# Fitting a nanobody to a helical face of an MltR family regulator

How does a protein grip a surface that water already serves well? The site in question was mostly helical, with glutamates, amides and hydroxyls lying alongside a few aromatic rings. Covering a ring is usually favourable, but every polar group that a binder buries needs a new partner to replace the water it loses.

The target was a DNA-binding MltR family transcriptional regulator from Enterobacterales, and the binder was a nanobody. Every structure and every effect on binding here came from a model's predictions, and none was measured.

The target sequence: MTVFTEDQVLEMLSGQTNLNDFLHAANAILLSGIKQFLPHLFINNDEDIREFAVKPLLAKSGPLDSIDVSLRLIYALGKIKKPVYADILLFSQLDEHLKAGAEIVEFHEETAYEFIQNLSCVTDNTLMFQSVEKMKFAGFETFSKARYGNLVRTALSLAVTDLLKELTYECDADH

The starting nanobody: DVQLVESGGGLVQPGGSLRLSCAASESISSLYAMAWYRQGPGEQRELVAVIRAHGSPYYADSVKGRFTISRDNAKNMVYLLMSNLRPEDTAVYYCNRSASNPWGQGTQVTVSS

The two are predicted to dock like this:
Amino acid sequence: MTVFTEDQVLEMLSGQTNLNDFLHAANAILLSGIKQFLPHLFINNDEDIREFAVKPLLAKSGPLDSIDVSLRLIYALGKIKKPVYADILLFSQLDEHLKAGAEIVEFHEETAYEFIQNLSCVTDNTLMFQSVEKMKFAGFETFSKARYGNLVRTALSLAVTDLLKELTYECDADH
Amino acid sequence: DVQLVESGGGLVQPGGSLRLSCAASESISSLYAMAWYRQGPGEQRELVAVIRAHGSPYYADSVKGRFTISRDNAKNMVYLLMSNLRPEDTAVYYCNRSASNPWGQGTQVTVSS
Repeated sequence: MTVFTEDQVLEMLSGQTNLNDFLHAANAILLSGIKQFLPHLFINNDEDIREFAVKPLLAKSGPLDSIDVSLRLIYALGKIKKPVYADILLFSQLDEHLKAGAEIVEFHEETAYEFIQNLSCVTDNTLMFQSVEKMKFAGFETFSKARYGNLVRTALSLAVTDLLKELTYECDADH
Repeated sequence: DVQLVESGGGLVQPGGSLRLSCAASESISSLYAMAWYRQGPGEQRELVAVIRAHGSPYYADSVKGRFTISRDNAKNMVYLLMSNLRPEDTAVYYCNRSASNPWGQGTQVTVSS
């Protein structure tokens, strides 16, 4: 069972001290949500289809063990809307970009702010986004960087929880 | 470094329209949103609108329904179409990627009766 509650996601992400580690954790959480969603796209009442087609597609190192490929499939089938698709893809792309680099990026740095602006799920959270904007334009002192960084991490953590809600398949739910 | 040059400002009457342009010196990657900011006399800079890399817009409440942001990645251009302008829209308007230095010179918009 890999369904994460909102509290579990926030706890897992609150311990991340830089953007690099945060994105790695966030993308693992999002991939888990995708992998929980994917089986519901297939015919599951035929044992041969499950065993010889579905299981190999979903296996570790299989063709759907990738955010990029799986997300495109989910989007092409009309199961998520464009803003959700775009946001999850951006999480994956920035994670890959930072893995290729050598530098540790802190939450208060320019890259994190640029990322937030590009995320619909953050900018649609009007009060949170306005708080980030106000603190960014106020400028930095030593504690201001730390407080701003914590606010950025919080905004991104809430974004991950919102994106996971969009990957919930209602047929499974007791809600 | 990407250089951003704002243009299209001017003096207009209330209710009028203007189209601001932002020219980027090089291609803007798919990892970046682009945004318009403004700074009125004696005020702090504020976000006006964002155009995300994937084309969806965001608008501050004060301009929603009146302003339209767009981008043309082939031309390295970002636009802000301002309609139904009000005196409180008077400001220097800036185009920026990250709400940080370096800022361009901006383009002045003045709305006066």

Numbering runs sequentially along each chain and follows no antibody scheme. In the starting model, the binder's Ala33 in CDR1 rested against target Asn118, and Arg52 in CDR2 hydrogen-bonded to target Thr123. Framework Tyr37 bonded to target Gln117, while the binder's Leu47 and Tyr58 both leaned on target Phe129.

## CDR1 beside the target's Asn118

We begin with A33G in CDR1, which made the modelled interaction stronger. Alanine had simply lain against target Asn118, whereas glycine hydrogen-bonded to it through the backbone. The nanobody also shifted, bringing its Leu31 onto target His97 and its Val50 onto target Gln117, while Arg52 gained a bond to the backbone of that glutamine. Removing the methyl group probably let the main chain approach closely enough to give the target's amide a polar partner. This mutant became the baseline, the best design so far and the one on which further mutations were made and judged.

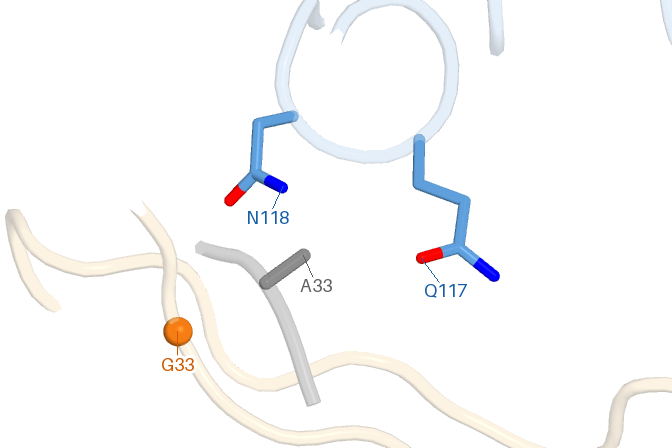
A33G beside target Gln117 and Asn118, with the old side chain in gray, the new residue in orange and target residues in blue. The close-ups each come from a single predicted structure, whose polar contacts are dashed; the text counts only contacts that most of the models share.

## The CDR2 and CDR3 contacts

S100D, in CDR3, left the modelled interaction about the same. Serine had only grazed target Glu110, and aspartate made fuller contact. Two carboxylates have little to offer each other, which may be why the closer approach earned nothing. The baseline kept its serine.

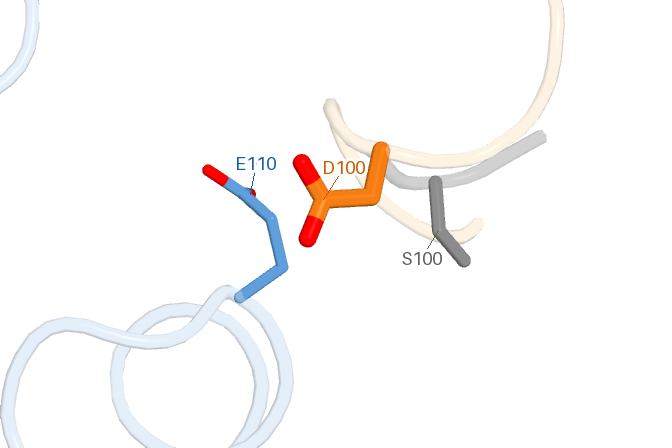
S100D next to target Glu110.

The CDR2 pair R52I and A53L was predicted to impair binding severely. Arg52 had lain along target Asn118 and Ser120, hydrogen-bonding to Ser120, Thr123 and the backbone of Gln117. Ala53 had just brushed target Asn118. With branched hydrocarbons at both positions, the nanobody could no longer be placed reliably. Lost polar contacts were a plausible cause, but this mutant alone could not divide the blame.

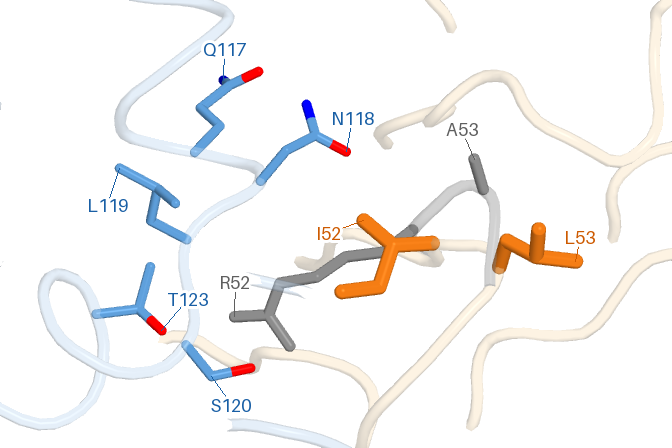
R52I and A53L laid onto the baseline pose, with target residues Gln117 to Ser120 and Thr123.

With A99P in CDR3, the modelled interaction got much weaker. Alanine had sat against target Glu110 and made a backbone hydrogen bond to target Glu114, and the mutant had no dependable pose. Proline restricts the shapes a backbone can take, so it may have suited the loop poorly with these particular neighbours.

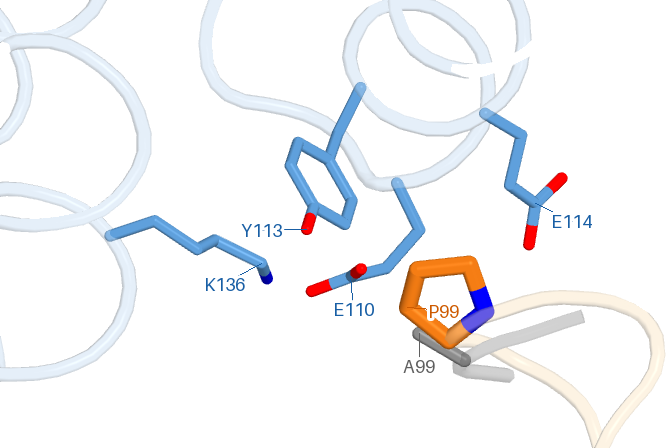
A99P laid onto the baseline pose, near target Glu110, Tyr113, Glu114 and Lys136.

R52I on its own was predicted to impair binding greatly. Again no convincing complex emerged, so the earlier collapse had not required leucine at position 53. An isoleucine side chain cannot make the hydrogen bonds that arginine had offered target Ser120 and Thr123, and that seemed the likeliest trouble.

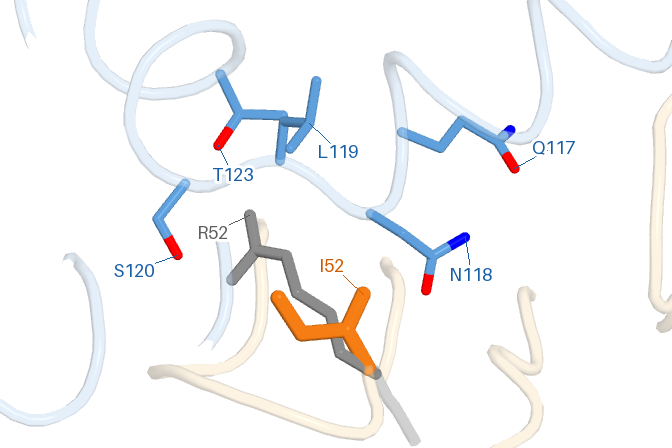
R52I superimposed on the baseline pose, with target Gln117, Asn118, Ser120 and Thr123.

Back in CDR3, S98Y made the modelled interaction far weaker. The small serine had hydrogen-bonded to target Glu114, while the tyrosine mutant could not be positioned with confidence. Both residues carry a hydroxyl, but tyrosine holds it at the far end of a rigid ring, which probably had no room here.

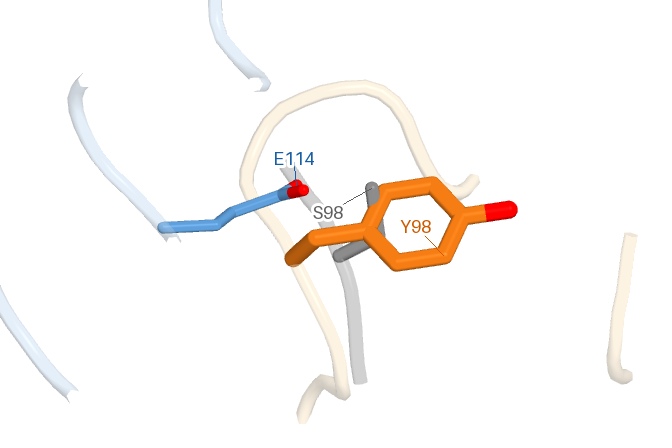
S98Y laid onto the baseline pose, beside target Glu114.

R52Y, in CDR2, brought a large loss in predicted binding. Arginine's contacts with the target stretch from Gln117 to Thr123 gave way to an uncertain pose. Tyrosine can hydrogen-bond, so that ability alone was apparently not enough. Its stiff ring may have been unable to present the hydroxyl where the target could use it.

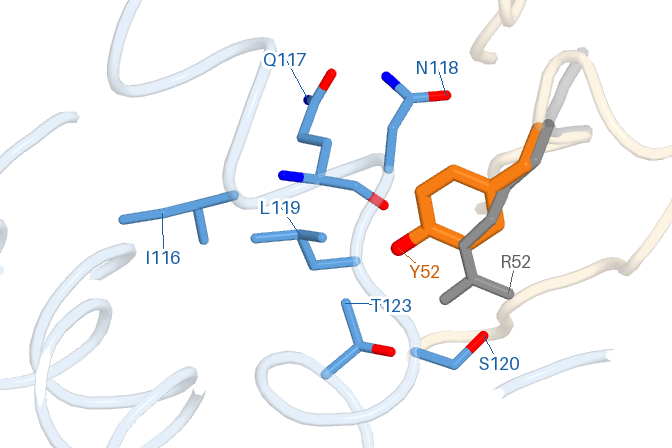
R52Y superimposed on the baseline pose, with target residues Ile116 to Ser120 and Thr123.

The CDR3 mutation A99R was predicted to impair binding. You might expect arginine to thrive between two glutamates, yet no salt bridge appeared. It kept the backbone bond to target Glu114 and traded alanine's contact with target Glu110 for one with Glu114. Elsewhere, the binder's Arg52 lost its bond to the backbone of target Gln117. Perhaps the added bulk disturbed the fit without any return from the charge. The baseline still carried A33G alone.

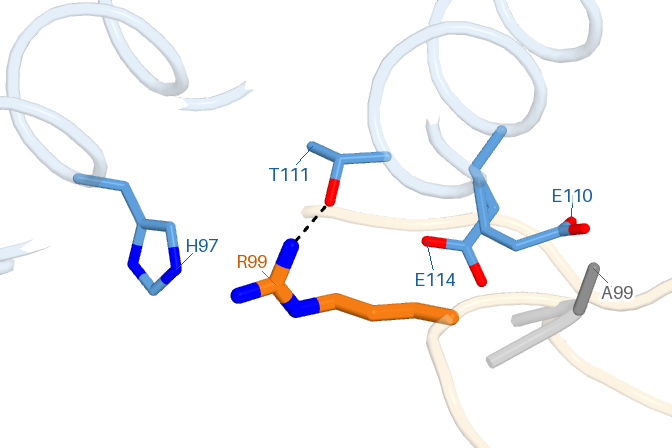
A99R near target His97, Glu110, Thr111 and Glu114, with the old binder laid onto the new pose.

## CDR2 beside the target's Asn118

With A53S in CDR2, the modelled interaction got stronger. Where alanine had hardly reached target Asn118, serine hydrogen-bonded to it through both side chain and backbone. The binder's Leu31 gained a backbone bond to the same asparagine, and farther away, framework Gln44 and Arg45 settled against target Phe137.

An amide both donates and accepts hydrogen bonds, so a small hydroxyl was plausibly a good match. Notice also that Arg52 lost its bond to the backbone of target Gln117 here too, which suggested that this bond was dispensable. The baseline now carried A33G and A53S.

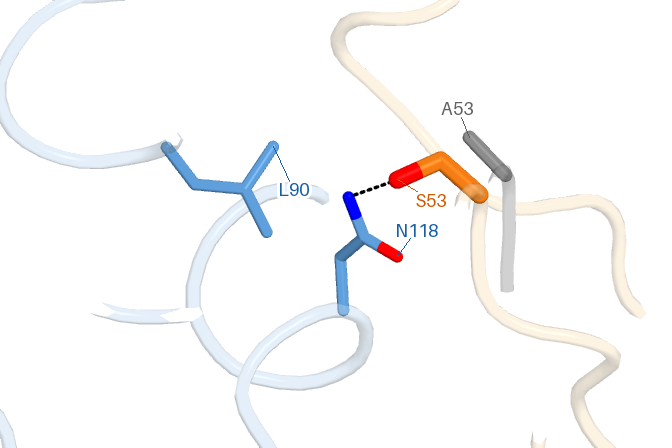
A53S with target Leu90 and Asn118.

## The CDR3 and CDR1 flanks

On this baseline, A99P again made the modelled interaction much weaker. Ala99 had still rested on target Glu110, and the mutant again lacked a trustworthy pose. This time, however, alanine had shown no backbone bond to target Glu114, so the loss of that bond could not explain both results. An effect on loop shape remained a reasonable guess.

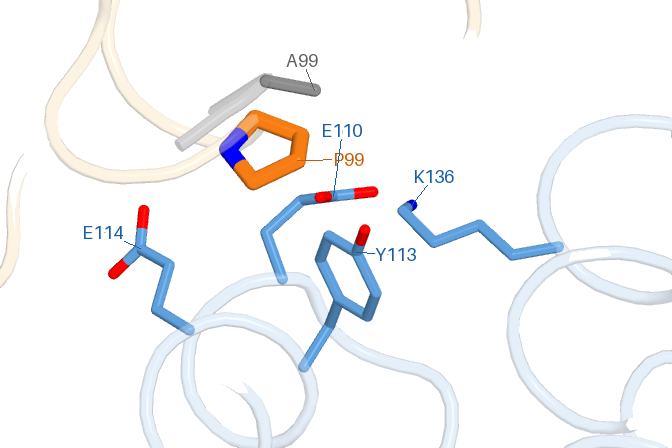
A99P superimposed on the baseline pose, among target Glu110, Tyr113, Glu114 and Lys136.

L31R, in CDR1, was predicted to impair binding sharply. Leucine had nestled against target Gln93 and His97 while its backbone bonded to target Asn118. With arginine, the model found no secure arrangement. Even polar residues offer carbon surfaces for a leucine to cover, and a long, charged replacement may have spoiled that fit along with the backbone bond.

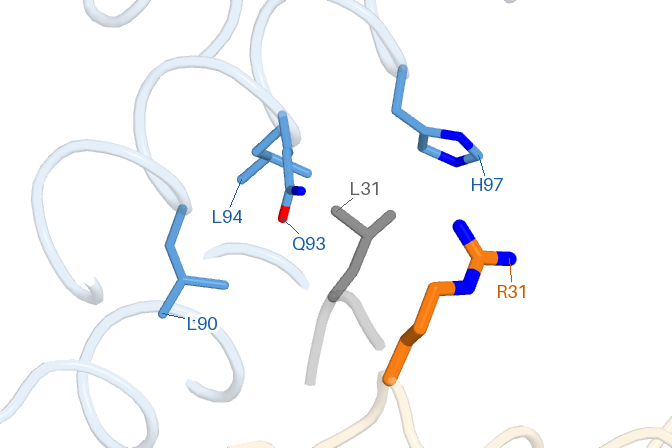
L31R laid onto the baseline pose, with target Leu90, Gln93, Leu94 and His97.

S100D, repeated in this background, made no appreciable difference to predicted binding. Serine had by now been lying against target Glu110, whereas aspartate made no lasting contact with the target. That particular contact seemed to contribute little, and the mutation was not kept.

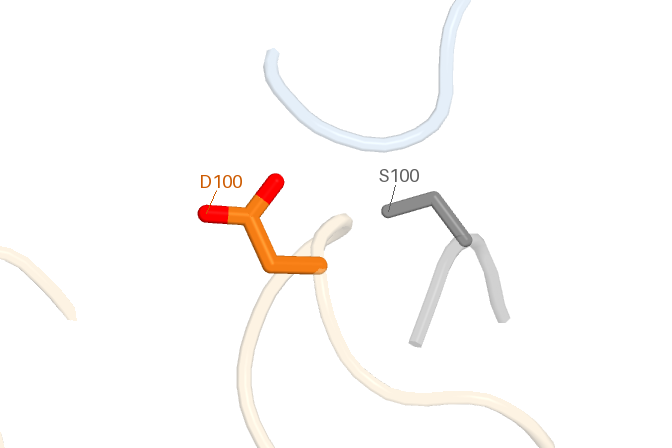
S100D with the old binder laid onto the new pose and no target residue close enough to draw.

In CDR1, S30D made the modelled interaction weaker. Serine had lightly touched target Leu90 and Gln93, and aspartate retained only the touch on Leu90. The binder's Gln44 lost contact with target Ala138, although Arg52 gained a hydrogen bond to target Ser120. These small, opposing changes did not clearly explain the result.

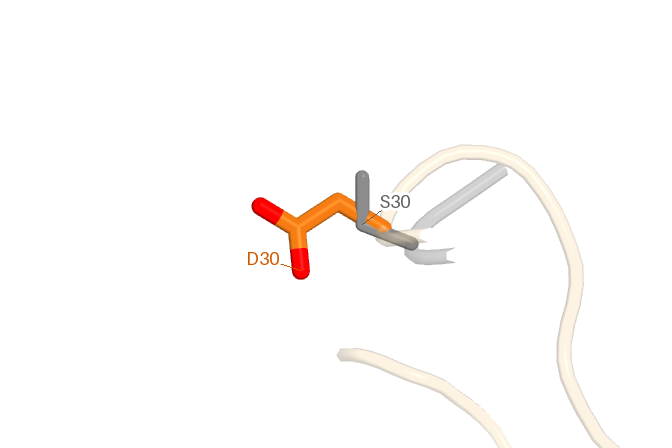
S30D, with no target residue near enough to be shown.

A99P and S100D together left predicted binding essentially unchanged. Proline gave up alanine's contact with target Glu110 and lay against target Tyr113, Lys136 and Phe137. Aspartate formed a salt bridge with that lysine and a backbone bond to target Glu110, at the price of bringing two negative charges close together. The binder's Ser98 also gained a bond to Glu110, while its Gln44 let go of target Ala138.

Recall that this proline alone had been very damaging in the predictions, and this aspartate alone had been neutral. The aspartate therefore compensated for the proline, possibly by anchoring another arrangement of the loop. Single mutations need not add up. Still, the pair only drew level, so the baseline stayed as it was.

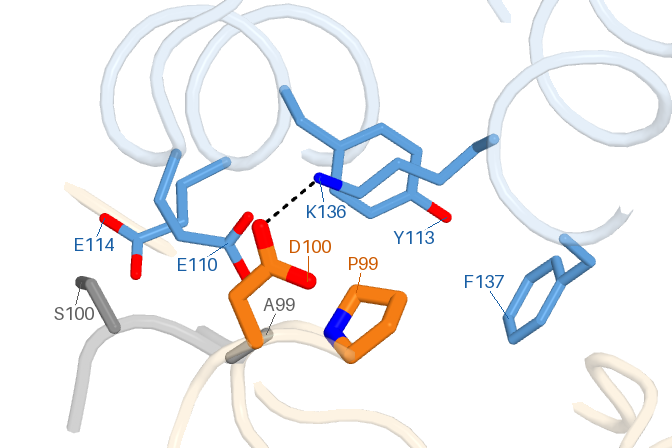
A99P and S100D with target Glu110, Tyr113, Glu114, Lys136 and Phe137.

The CDR1 pair I28F and Y32H was predicted to improve binding. Neither isoleucine nor phenylalanine at position 28 held any persistent contact with the target. Tyr32 had pressed against target Glu114, while the smaller histidine only skimmed Glu114 and Asn118.

The gains appeared in CDR3, where Ser98 met target Glu110 and made a backbone bond to target Lys136, and Ala99 reached target Phe137. Meanwhile the binder's Gln44 left target Phe137 and Ala138, and its Asp61 lost a bond to target Gln130. Reshaping CDR1 may have let CDR3 settle better, but neither mutation was tested alone, so neither could claim the credit. Both joined the baseline.

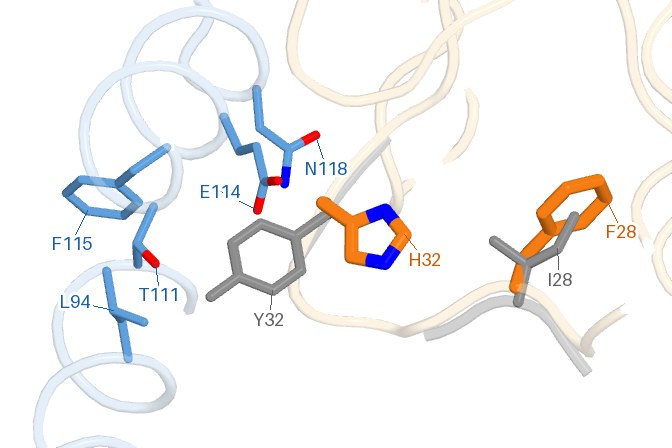
Y32H and I28F, with target Leu94, Thr111, Glu114, Phe115 and Asn118.

With S30V, also in CDR1, the modelled interaction held about steady. Valine kept serine's glancing contacts with target Leu90 and Gln93 and added an equally faint one with Asn118. The binder's Ser98 lost its backbone bond to target Lys136. This peripheral position seemed to accept a small neutral group more readily than a negative charge, though the two were tried on different baselines. Serine stayed.

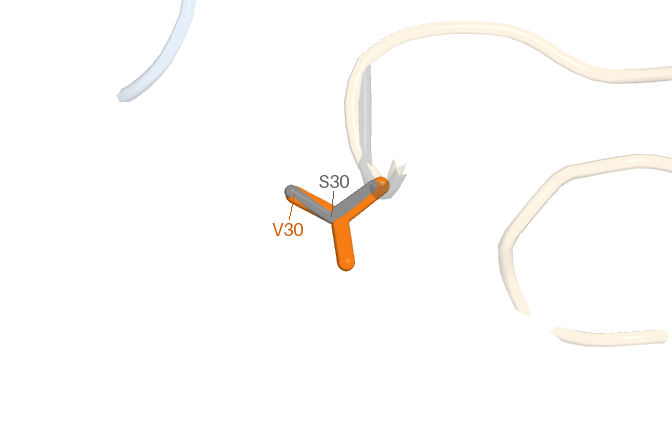
S30V, with no target residue within drawing distance.

## CDR2 along the target's Ser120 and Thr123

Combining V50G and R52T in CDR2 made the modelled interaction far weaker. Glycine lost valine's contact with target Gln117. Threonine still lay against target Asn118, but it kept neither arginine's contact with Ser120 nor the bond to Thr123. The binder's His54 gained a backbone bond to target Lys82, while Leu31 left target His97 and Ser98 lost its bond to target Lys136. Shortening both side chains probably left this patch underfilled, although their separate costs were unknown.

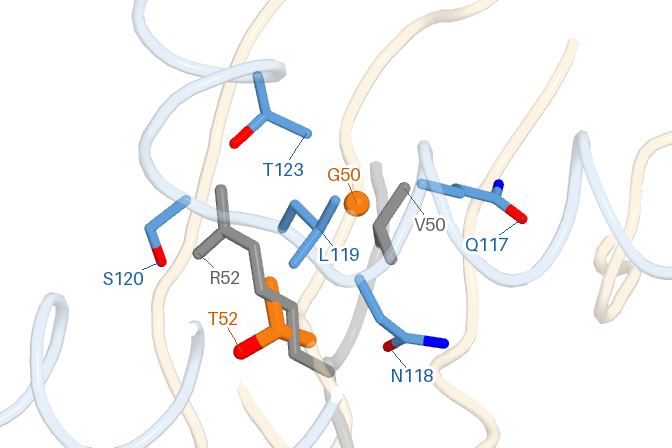
R52T and V50G with target residues Gln117 to Ser120 and Thr123.

The single mutation R52N was predicted to impair binding. Asparagine stayed against target Asn118 and hydrogen-bonded to its backbone and to target Ser120, but the bond to Thr123 was gone. The binder's Gly33, His54 and Asp61 gained bonds to target Asn118, Ser120 and Gln130, respectively. Against that, its Arg45, Ser98 and Ala99 lost their respective links to target Phe137, Lys136 and Tyr113.

The predicted loss was milder than those seen with isoleucine or tyrosine on an earlier baseline. A compact amide could apparently supply some of arginine's polar chemistry, though without its reach. Arginine was retained.

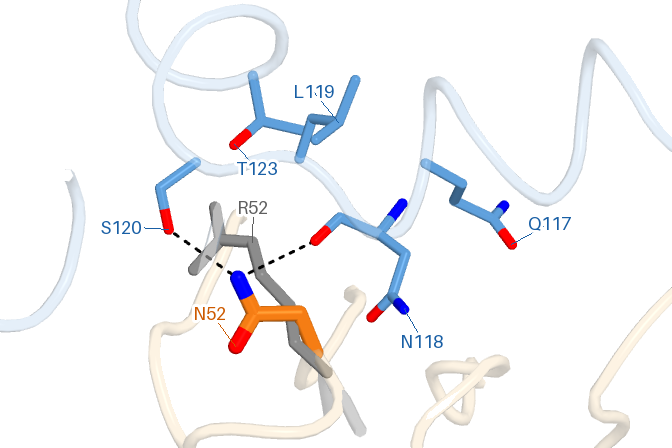
R52N with target Gln117, Asn118, Leu119, Ser120 and Thr123.

## The whole interface

The best design overall carried I28F, Y32H, A33G and A53S. Its modelled interaction was far stronger than that of the starting nanobody, and its interface was predicted with confidence.

The final sequence: DVQLVESGGGLVQPGGSLRLSCAASESFSSLHGMAWYRQGPGEQRELVAVIRSHGSPYYADSVKGRFTISRDNAKNMVYLLMSNLRPEDTAVYYCNRSASNPWGQGTQVTVSS

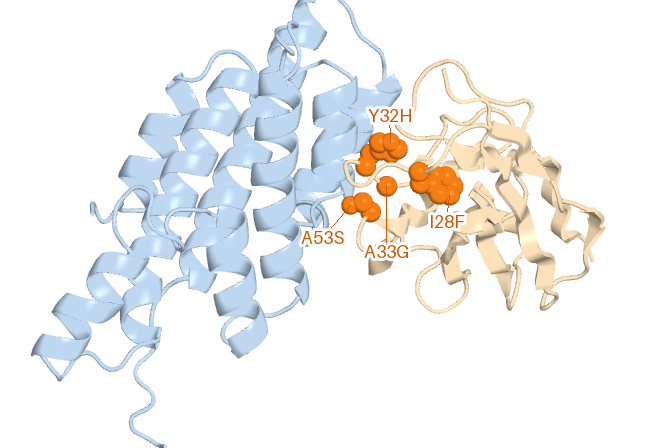
The final complex, with the target in pale blue, the binder in pale orange and the side chains that differ from the start as orange spheres.

So what did this target want? Around its Asn118, the predictions favoured small binder residues that allowed close hydrogen bonding, namely glycine at 33 and serine at 53. They favoured leucine at 31 against target Gln93 and His97, and a long, polar arginine at 52 reaching target Thr123, with Val50 covering target Gln117 nearby. Phe28 and His32 were favoured as a pair, despite little direct contact.

Facing target Glu110 and Glu114, the preferred CDR3 kept small side chains at 98 and 99, with Arg97 supplying a salt bridge to Glu114. The target's Phe129 was covered by the binder's Leu47 and Tyr58, and its Phe137 by Tyr37, Arg45, Ala99 and Trp103. Of these ring contacts only Ala99 was mutated, and Arg97 also went untested.

The predictions argued against replacing Arg52, against arginine at 31 or 99, and against aspartate at 30, tyrosine at 98, or proline at 99 without aspartate beside it. Above all, they favoured a close approach by small residues, with well-placed hydrogen-bond partners for the target's polar groups.